# Refining a nanobody against a bacterial ArsR-type protein

The target is a bacterial HTH arsR-type domain-containing protein.

Target sequence: MRPLIHPAIDDVRPEAILHALSDPARAAIFARIMRAGCVEACSALAAVGDRVIPKSSLSNHFKILREAGLIRSERAGVEVRNHSRWDEIEARFPGLLPGIINAYAATPAGNADGIAALDDD

Starting nanobody, numbered sequentially along its chain: DVQLVESGGGLVQAGGSLRVSCAASGRTSSIYVSGWFRQAPGKEREFVAAIIYTGDSTYYADSVKGRFTISRDSAKNTVYLQMNSLKPEDTAVYYCAADAVLLNGNPSDSSDYQYWGQGTQVTVSS

This is the structural model for those sequences.
């Protein structure tokens, strides 16, 4: 059984946070984990916005988020539960997470000009 | 936990102005987005305006652009909606909404907001 590796809060690096949230889909996954408080790997993330995210991609997204220090993962039987570390990160880096995540916001007219808009292939 | 309380609603003549306020209490340091929605009788709730606190970026529904202004006072934990050139079709219950983040990155989507007030009635007579 492979251990789930989490950095201590004092070892969380801003460049790892930026890398983890550079993918708009992964940022959306993190926002949903933060909102729900706890998300199982398979069930609560089947539809993120208008997207369906494959299970194989979800596992990698969780790994990147976990190793960046954004989530804490724990095994519950055959499933992995993911908890947000938002409060720890916000205490250490006030405003960083909302600043990144909300920069992905689309305009109300539906024409997104920013880097944070959902990307095409 | 966060509580939102709207105030400032009332009766106003068409062409008039009104300002509604949304005061936040509780864990207000976790609020980084606020929005206004409205619901007229027999209609679905619709987006009015939103402000993202980082950079004070603002968003408006087309039906209110140029007439309504959203703003905030961070010291008072209060968000305002200044409504000018009011029309009878602006008659609705106005709801304040807030969150730490936009869940789907869409300020006009009511499902993006976790916290809601109970609403304040705005009535515009012709």

All structures and binding outcomes here are computed predictions, not measurements.

## Round 1

As long as valine 33 to isoleucine and asparagine 104 to serine are included, the binder is predicted to underperform its parent, the starting design. Its Val33 only grazes target Asn102, while its Asn104 hydrogen-bonds to target Arg32. Serine may be too short to keep that bond, but the variant has no reliable pose, and neither mutation can be blamed alone.

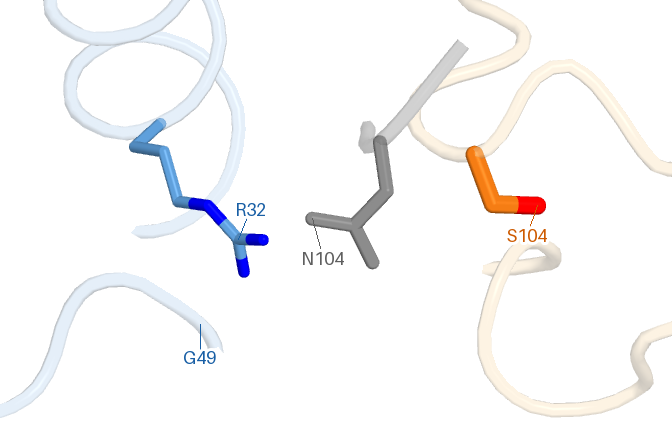
Asparagine 104 to serine near target Arg32 and Gly49, with the old side chain gray, the new one orange and target residues blue. The close-ups each come from a single predicted structure, whose polar contacts are dashed; only those that persist from model to model count as bonds in the text.

## Round 2

Four mutations are made: tyrosine 59 to proline, valine 101 to leucine, leucine 102 to phenylalanine and glycine 105 to tyrosine. The predicted outcome for binding is a decline. In the parent, Tyr59 rests on target Thr107 and Pro108, and Val101 nestles against target Met34, Trp86, Ile101 and Asn102. Binder Leu102 and Gly105 make backbone hydrogen bonds to target Asn102 and Ala106, respectively. With four contact points altered and no dependable pose, the cause stays open.

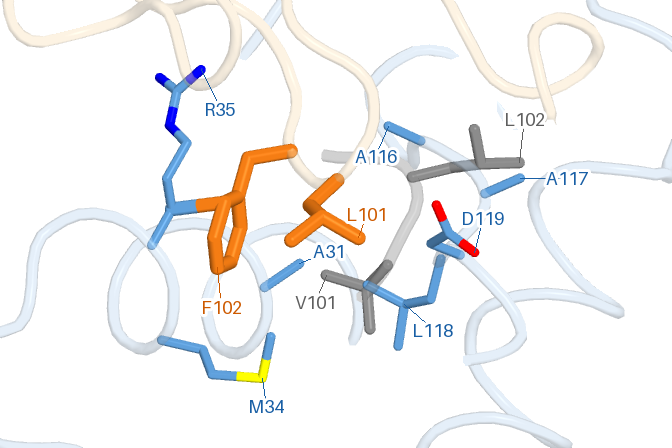
Valine 101 to leucine and leucine 102 to phenylalanine, with target Ala31, Met34, Arg35 and Ala116 through Asp119.

## Round 3

With proline 107 to isoleucine in place, predicted binding is weaker than the parent's. This CDR3 proline only brushes target Ala106, and the variant cannot be placed with confidence. Proline restricts the backbone, so its value may lie in shaping the loop.

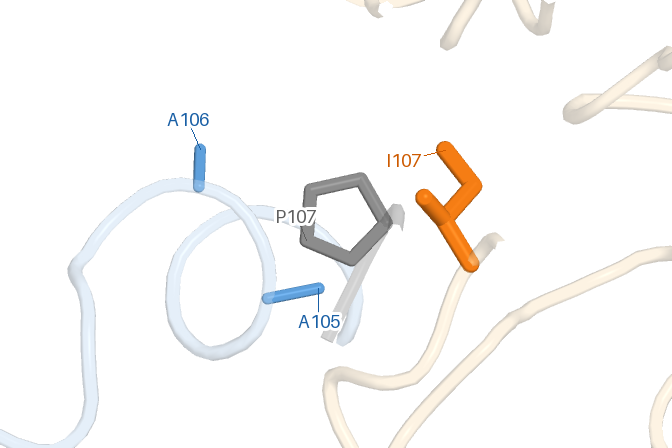
Proline 107 to isoleucine, beside target Ala105 and Ala106.

## Round 4

As long as it carries tyrosine 32 to glutamate, the binder is expected to fall behind the parent. Tyr32 in CDR1 hydrogen-bonds to target Glu90 and lies against that residue, Gly95 and Pro98. No trustworthy pose emerges, but glutamate plausibly sacrifices the ring's packing while bringing two negative charges together.

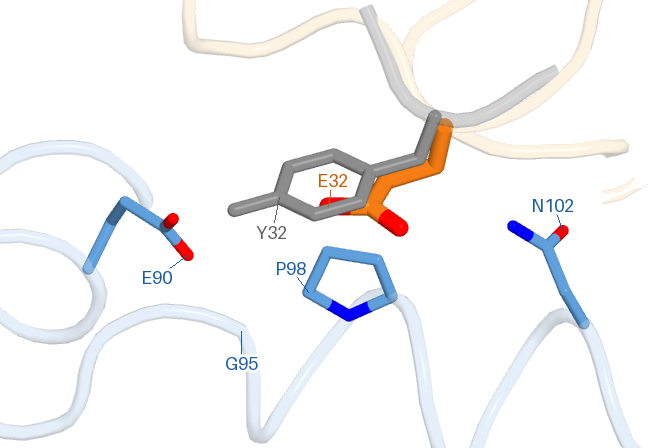
Tyrosine 32 to glutamate, laid onto the parent's pose, with target Glu90, Gly95, Pro98 and Asn102.

## Round 5

One mutation is made: glycine 105 to isoleucine. The computed outcome is a decline in binding. The parent's Gly105 forms a backbone-to-backbone hydrogen bond with target Ala106. A bulky side chain may obstruct so close an approach, though the variant's pose is too uncertain to confirm this.

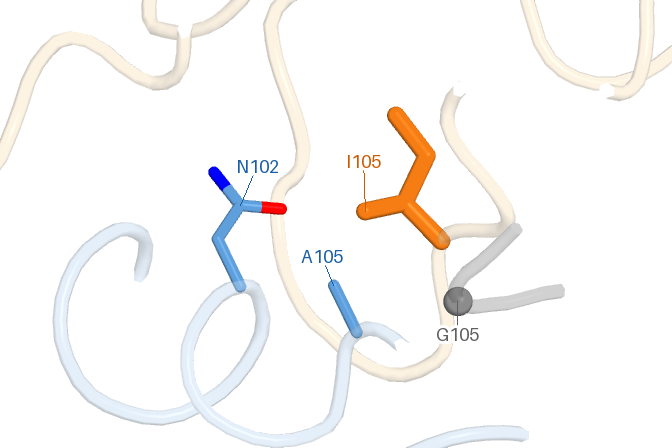
Glycine 105 to isoleucine, laid onto the parent's pose, with target Asn102 and Ala105.

## Round 6

With serine 57 to arginine in place, modelled binding is stronger than the parent's. Ser57 in CDR2 has no lasting contact, whereas arginine lies against target Ala106. Its length probably lets it reach a target loop that serine cannot. This variant replaces the starting design as the parent.

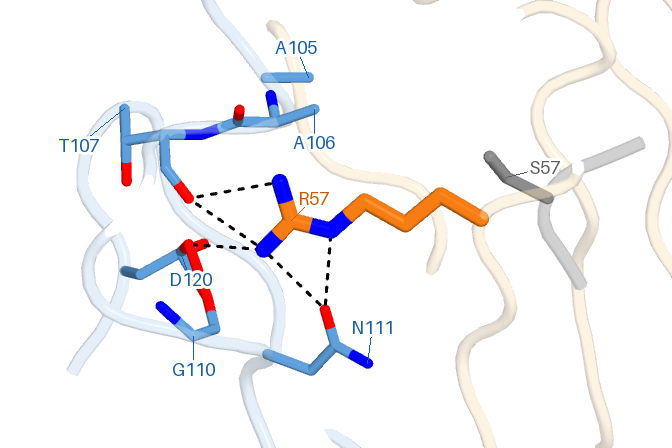
Serine 57 to arginine, with target residues including Ala105, Ala106 and Thr107.

## Round 7

As long as threonine 54 to isoleucine is included, the binder is predicted to outbind the parent. Thr54 in CDR2 scarcely meets target Gly99, but isoleucine settles against target Gly95 and Pro98. Glycine and proline offer no polar side chains, so a larger, nonpolar residue likely suits this surface. The mutation is carried forward.

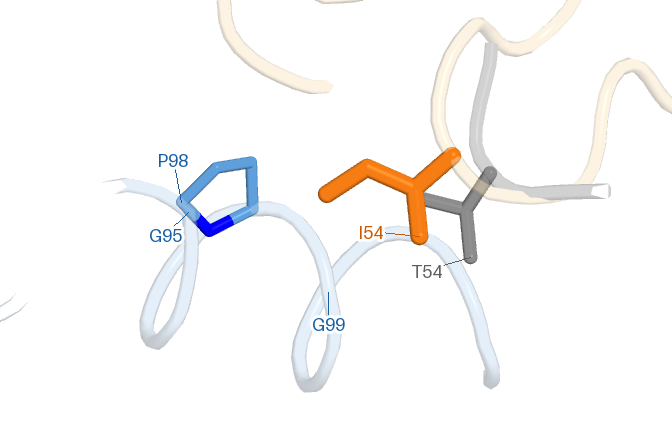
Threonine 54 to isoleucine, with target Gly95, Pro98 and Gly99.

## Round 8

The binder receives one mutation: leucine 103 to tyrosine. The predicted result is weaker binding. Both side chains lie against Ala31, Arg32 and Arg35 on a target helix. Tyrosine adds a hydrogen bond to target Arg32, and binder Ser111 gains a backbone hydrogen bond to target Arg35. These added contacts do not explain the decline, and the parent stays.

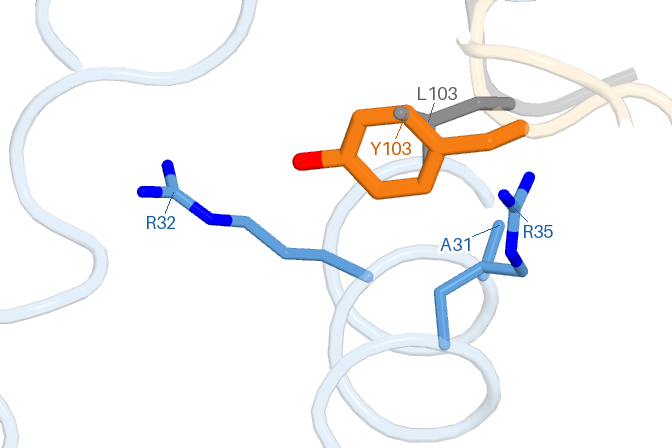
Leucine 103 to tyrosine, with target Ala31, Arg32 and Arg35.

## Round 9

With aspartate 56 to histidine, threonine 58 to leucine, valine 101 to glutamine and serine 111 to glutamate in place, predicted binding is far weaker than the parent's. Binder Asp56 and Thr58 have no stable contacts, and Ser111 only skims target Arg35. Binder Val101, however, sits among target Trp86, Pro98, Ile101 and Asn102. A polar glutamine in this largely hydrophobic patch is the natural suspect, but it is not tested alone and no reliable pose is found. All four are discarded.

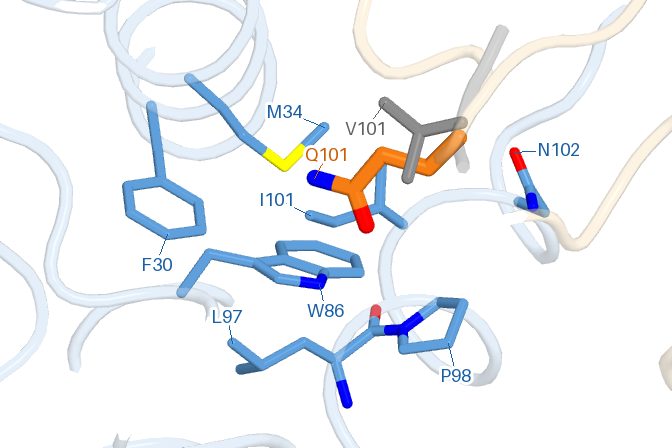
Valine 101 to glutamine, laid onto the parent's pose, with target residues including Met34, Trp86, Pro98 and Ile101.

## Round 10

When aspartate 112 to glutamate is included on its own, the binder is expected to underperform the parent. Either residue makes a backbone hydrogen bond to target Arg35, and the charge is unchanged. The pose shifts, but the contacts offer no clear reason for the loss. The parent is kept.

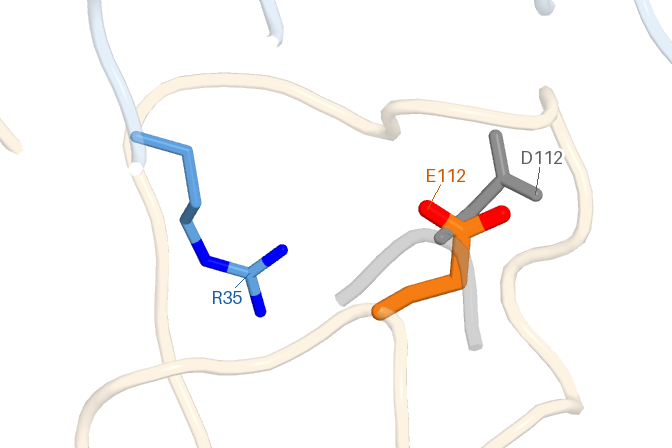
Aspartate 112 to glutamate, beside target Arg35.

## Round 11

Four mutations are made: serine 29 to threonine, aspartate 99 to valine, leucine 103 to tyrosine and aspartate 112 to glutamate. The predicted outcome for binding is an improvement, and all four enter the parent.

Binder residue 29 moves its faint contact from target Glu90 to Trp86. Val99 gives up aspartate's salt bridge and merely brushes target Arg35. Tyr103 retains packing only on target Arg32, while Glu112 keeps the backbone bond to target Arg35. Elsewhere, binder Ile54 gains target Gly99, Val101 gains target Ala31 and Ser111 forms a backbone bond to target Arg35, although Tyr32 loses target Gly95.

Tyr103 and Glu112 each fare worse alone, so their effect may depend on their companions or be outweighed by them. No single mutation can take the credit.

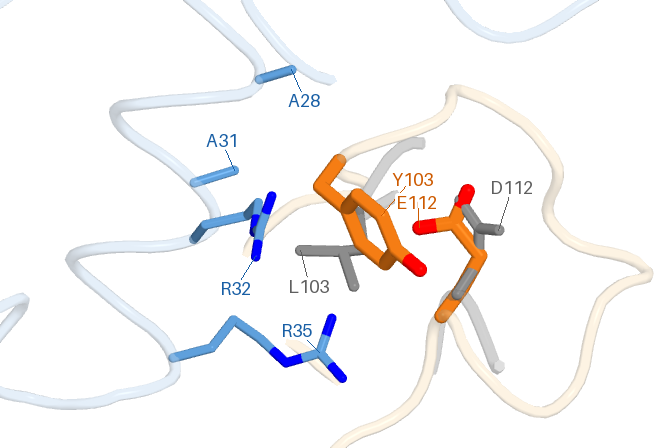
Leucine 103 to tyrosine and aspartate 112 to glutamate, with target Ala28, Ala31, Arg32 and Arg35.

## Round 12

With serine 30 to arginine and glycine 105 to serine in place, computed binding is stronger than the parent's. Binder Ser30 hardly reaches target Trp86, whereas arginine leans on target Met34 and forms a salt bridge with target Asp87. Ser105 trades glycine's backbone bond for light contact with target Tyr104, Ala105 and Ala106.

Binder Thr29 gains a backbone hydrogen bond to target Trp86, Tyr103 moves from target Arg32 to Gly49, and Asn104 settles against target Asp50, while Val101 loses target Asn102. The salt bridge is an appealing explanation, but the mutations are not tested separately. Both are carried forward.

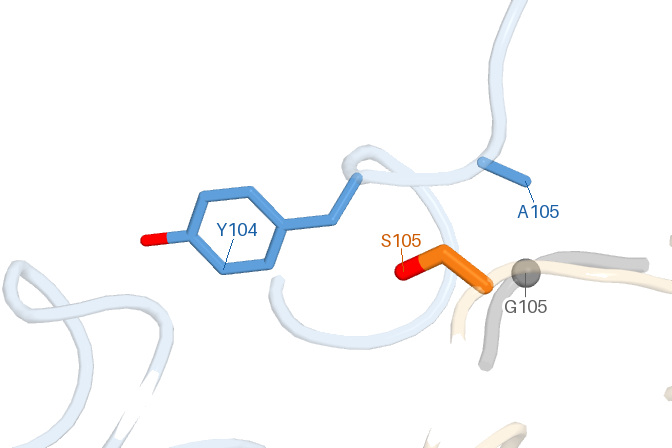
Glycine 105 to serine, with target Tyr104 and Ala105.

## Round 13

As long as arginine 27 to proline is included, the binder is predicted to track the parent closely. Proline makes no lasting contact, so this position's salt bridge to target Asp87 disappears. Binder Arg57 also loses its bond to the backbone of target Ala106. Binder Arg30 pairs with Asp87 too, which may make Arg27 dispensable. The parent is unchanged.

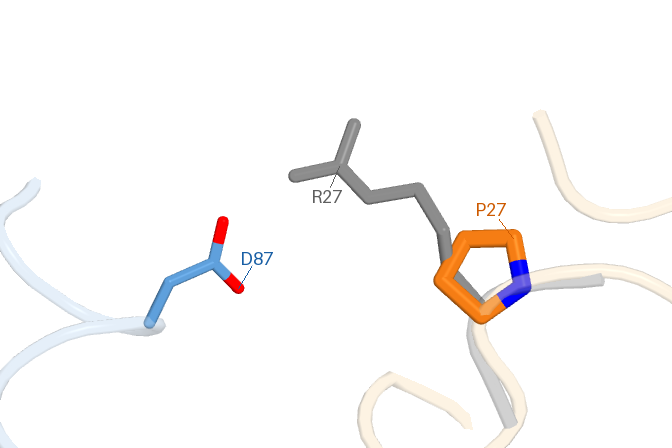
Arginine 27 to proline, beside target Asp87.

## Round 14

Two mutations are made in CDR2: isoleucine 52 to proline and threonine 58 to serine. The predicted outcome is a steep decline in binding. Position 52 loses faint contacts with target Asn102 and Ala105, and position 58 grazes target Asp119 instead of Pro108. Binder Val101 regains target Asn102, but Arg57 loses its hydrogen bonds to the target backbone at Ala105 and Ala106, and Tyr59 loses its own to Ala106. Proline may distort the strand that supports these residues, though the serine could contribute. Neither mutation is kept.

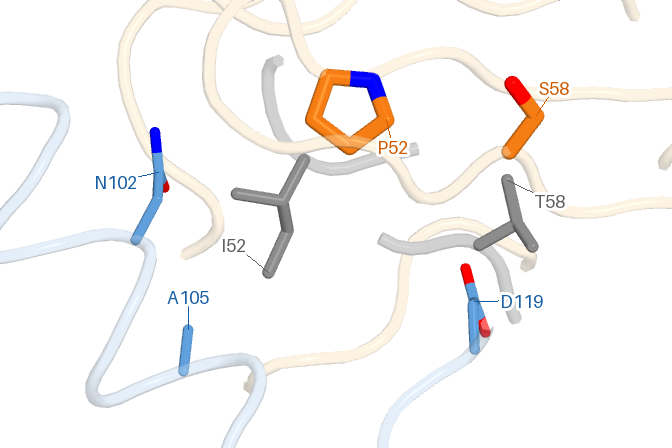
Isoleucine 52 to proline and threonine 58 to serine, with target Asn102, Ala105 and Asp119.

## Round 15

With tyrosine 32 to phenylalanine, arginine 57 to isoleucine, valine 101 to isoleucine and glutamate 112 to glutamine in place, modelled binding is far weaker than the parent's. Binder Phe32 preserves the ring's packing but lacks the hydroxyl that bonds to target Glu90. Ile57 cannot make arginine's bonds to target Ala105 and Ala106. Binder Ile101 exchanges target Pro98 for Asn102, and Gln112 lets go of target Arg35.

The pose shifts. Binder Tyr59 loses target Ala106 and Pro108, Tyr103 swaps target Ala31 for Arg35, and Ile52 and Leu102 gain target Asn102 and Ala105, respectively. The lost hydrogen bonds probably outweigh the new packing, though no mutation is isolated. The parent stays.

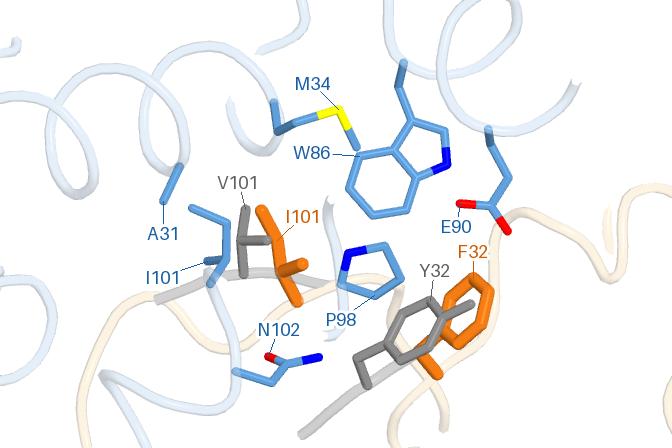
Valine 101 to isoleucine and tyrosine 32 to phenylalanine, with target residues including Met34, Trp86, Glu90 and Pro98.

## What the predictions favor

The best design comes from round 12. It has a confidently modelled interface and is predicted to bind far better than the start. Its new residues are Thr29, Arg30, Ile54, Arg57, Val99, Tyr103, Ser105 and Glu112.

Final sequence: DVQLVESGGGLVQAGGSLRVSCAASGRTTRIYVSGWFRQAPGKEREFVAAIIYIGDRTYYADSVKGRFTISRDSAKNTVYLQMNSLKPEDTAVYYCAAVAVLYNSNPSDSSEYQYWGQGTQVTVSS

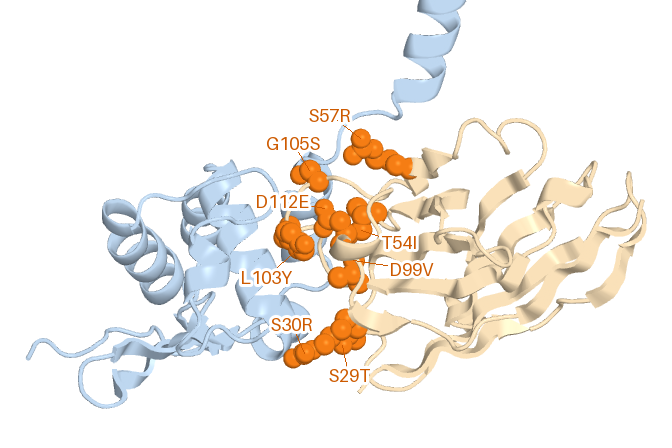
The whole final complex, with the target pale blue, the binder pale orange and side chains that differ from the start as orange spheres.

The predictions favor a nonpolar center. Binder Val101 fits against target Ala31, Met34, Trp86, Pro98 and Ile101, while binder Ile54 covers target Gly95, Pro98 and Gly99. Tyrosine at binder position 32 supplies both a ring for packing and a hydroxyl for target Glu90.

Around that center, they favor polar side chains with reach. Binder Arg57 and Tyr59 hydrogen-bond to the target backbone around Ala106, and a CDR1 arginine pairs with target Asp87. In CDR3, Asn104 bonds to target Asp50, while backbone hydrogen bonds link positions 100 and 102 to target Asn102 and positions 111 to 113 to target Arg35.

On the binder, they disfavor glutamate at 32, bulk at 105, where glycine and serine both appear acceptable, and isoleucine in place of Pro107. Glutamine at 101 and proline at 52 also look risky, although both are seen only alongside other mutations. Tyr103 and Glu112 are disfavored singly and succeed only when introduced together with Thr29 and Val99.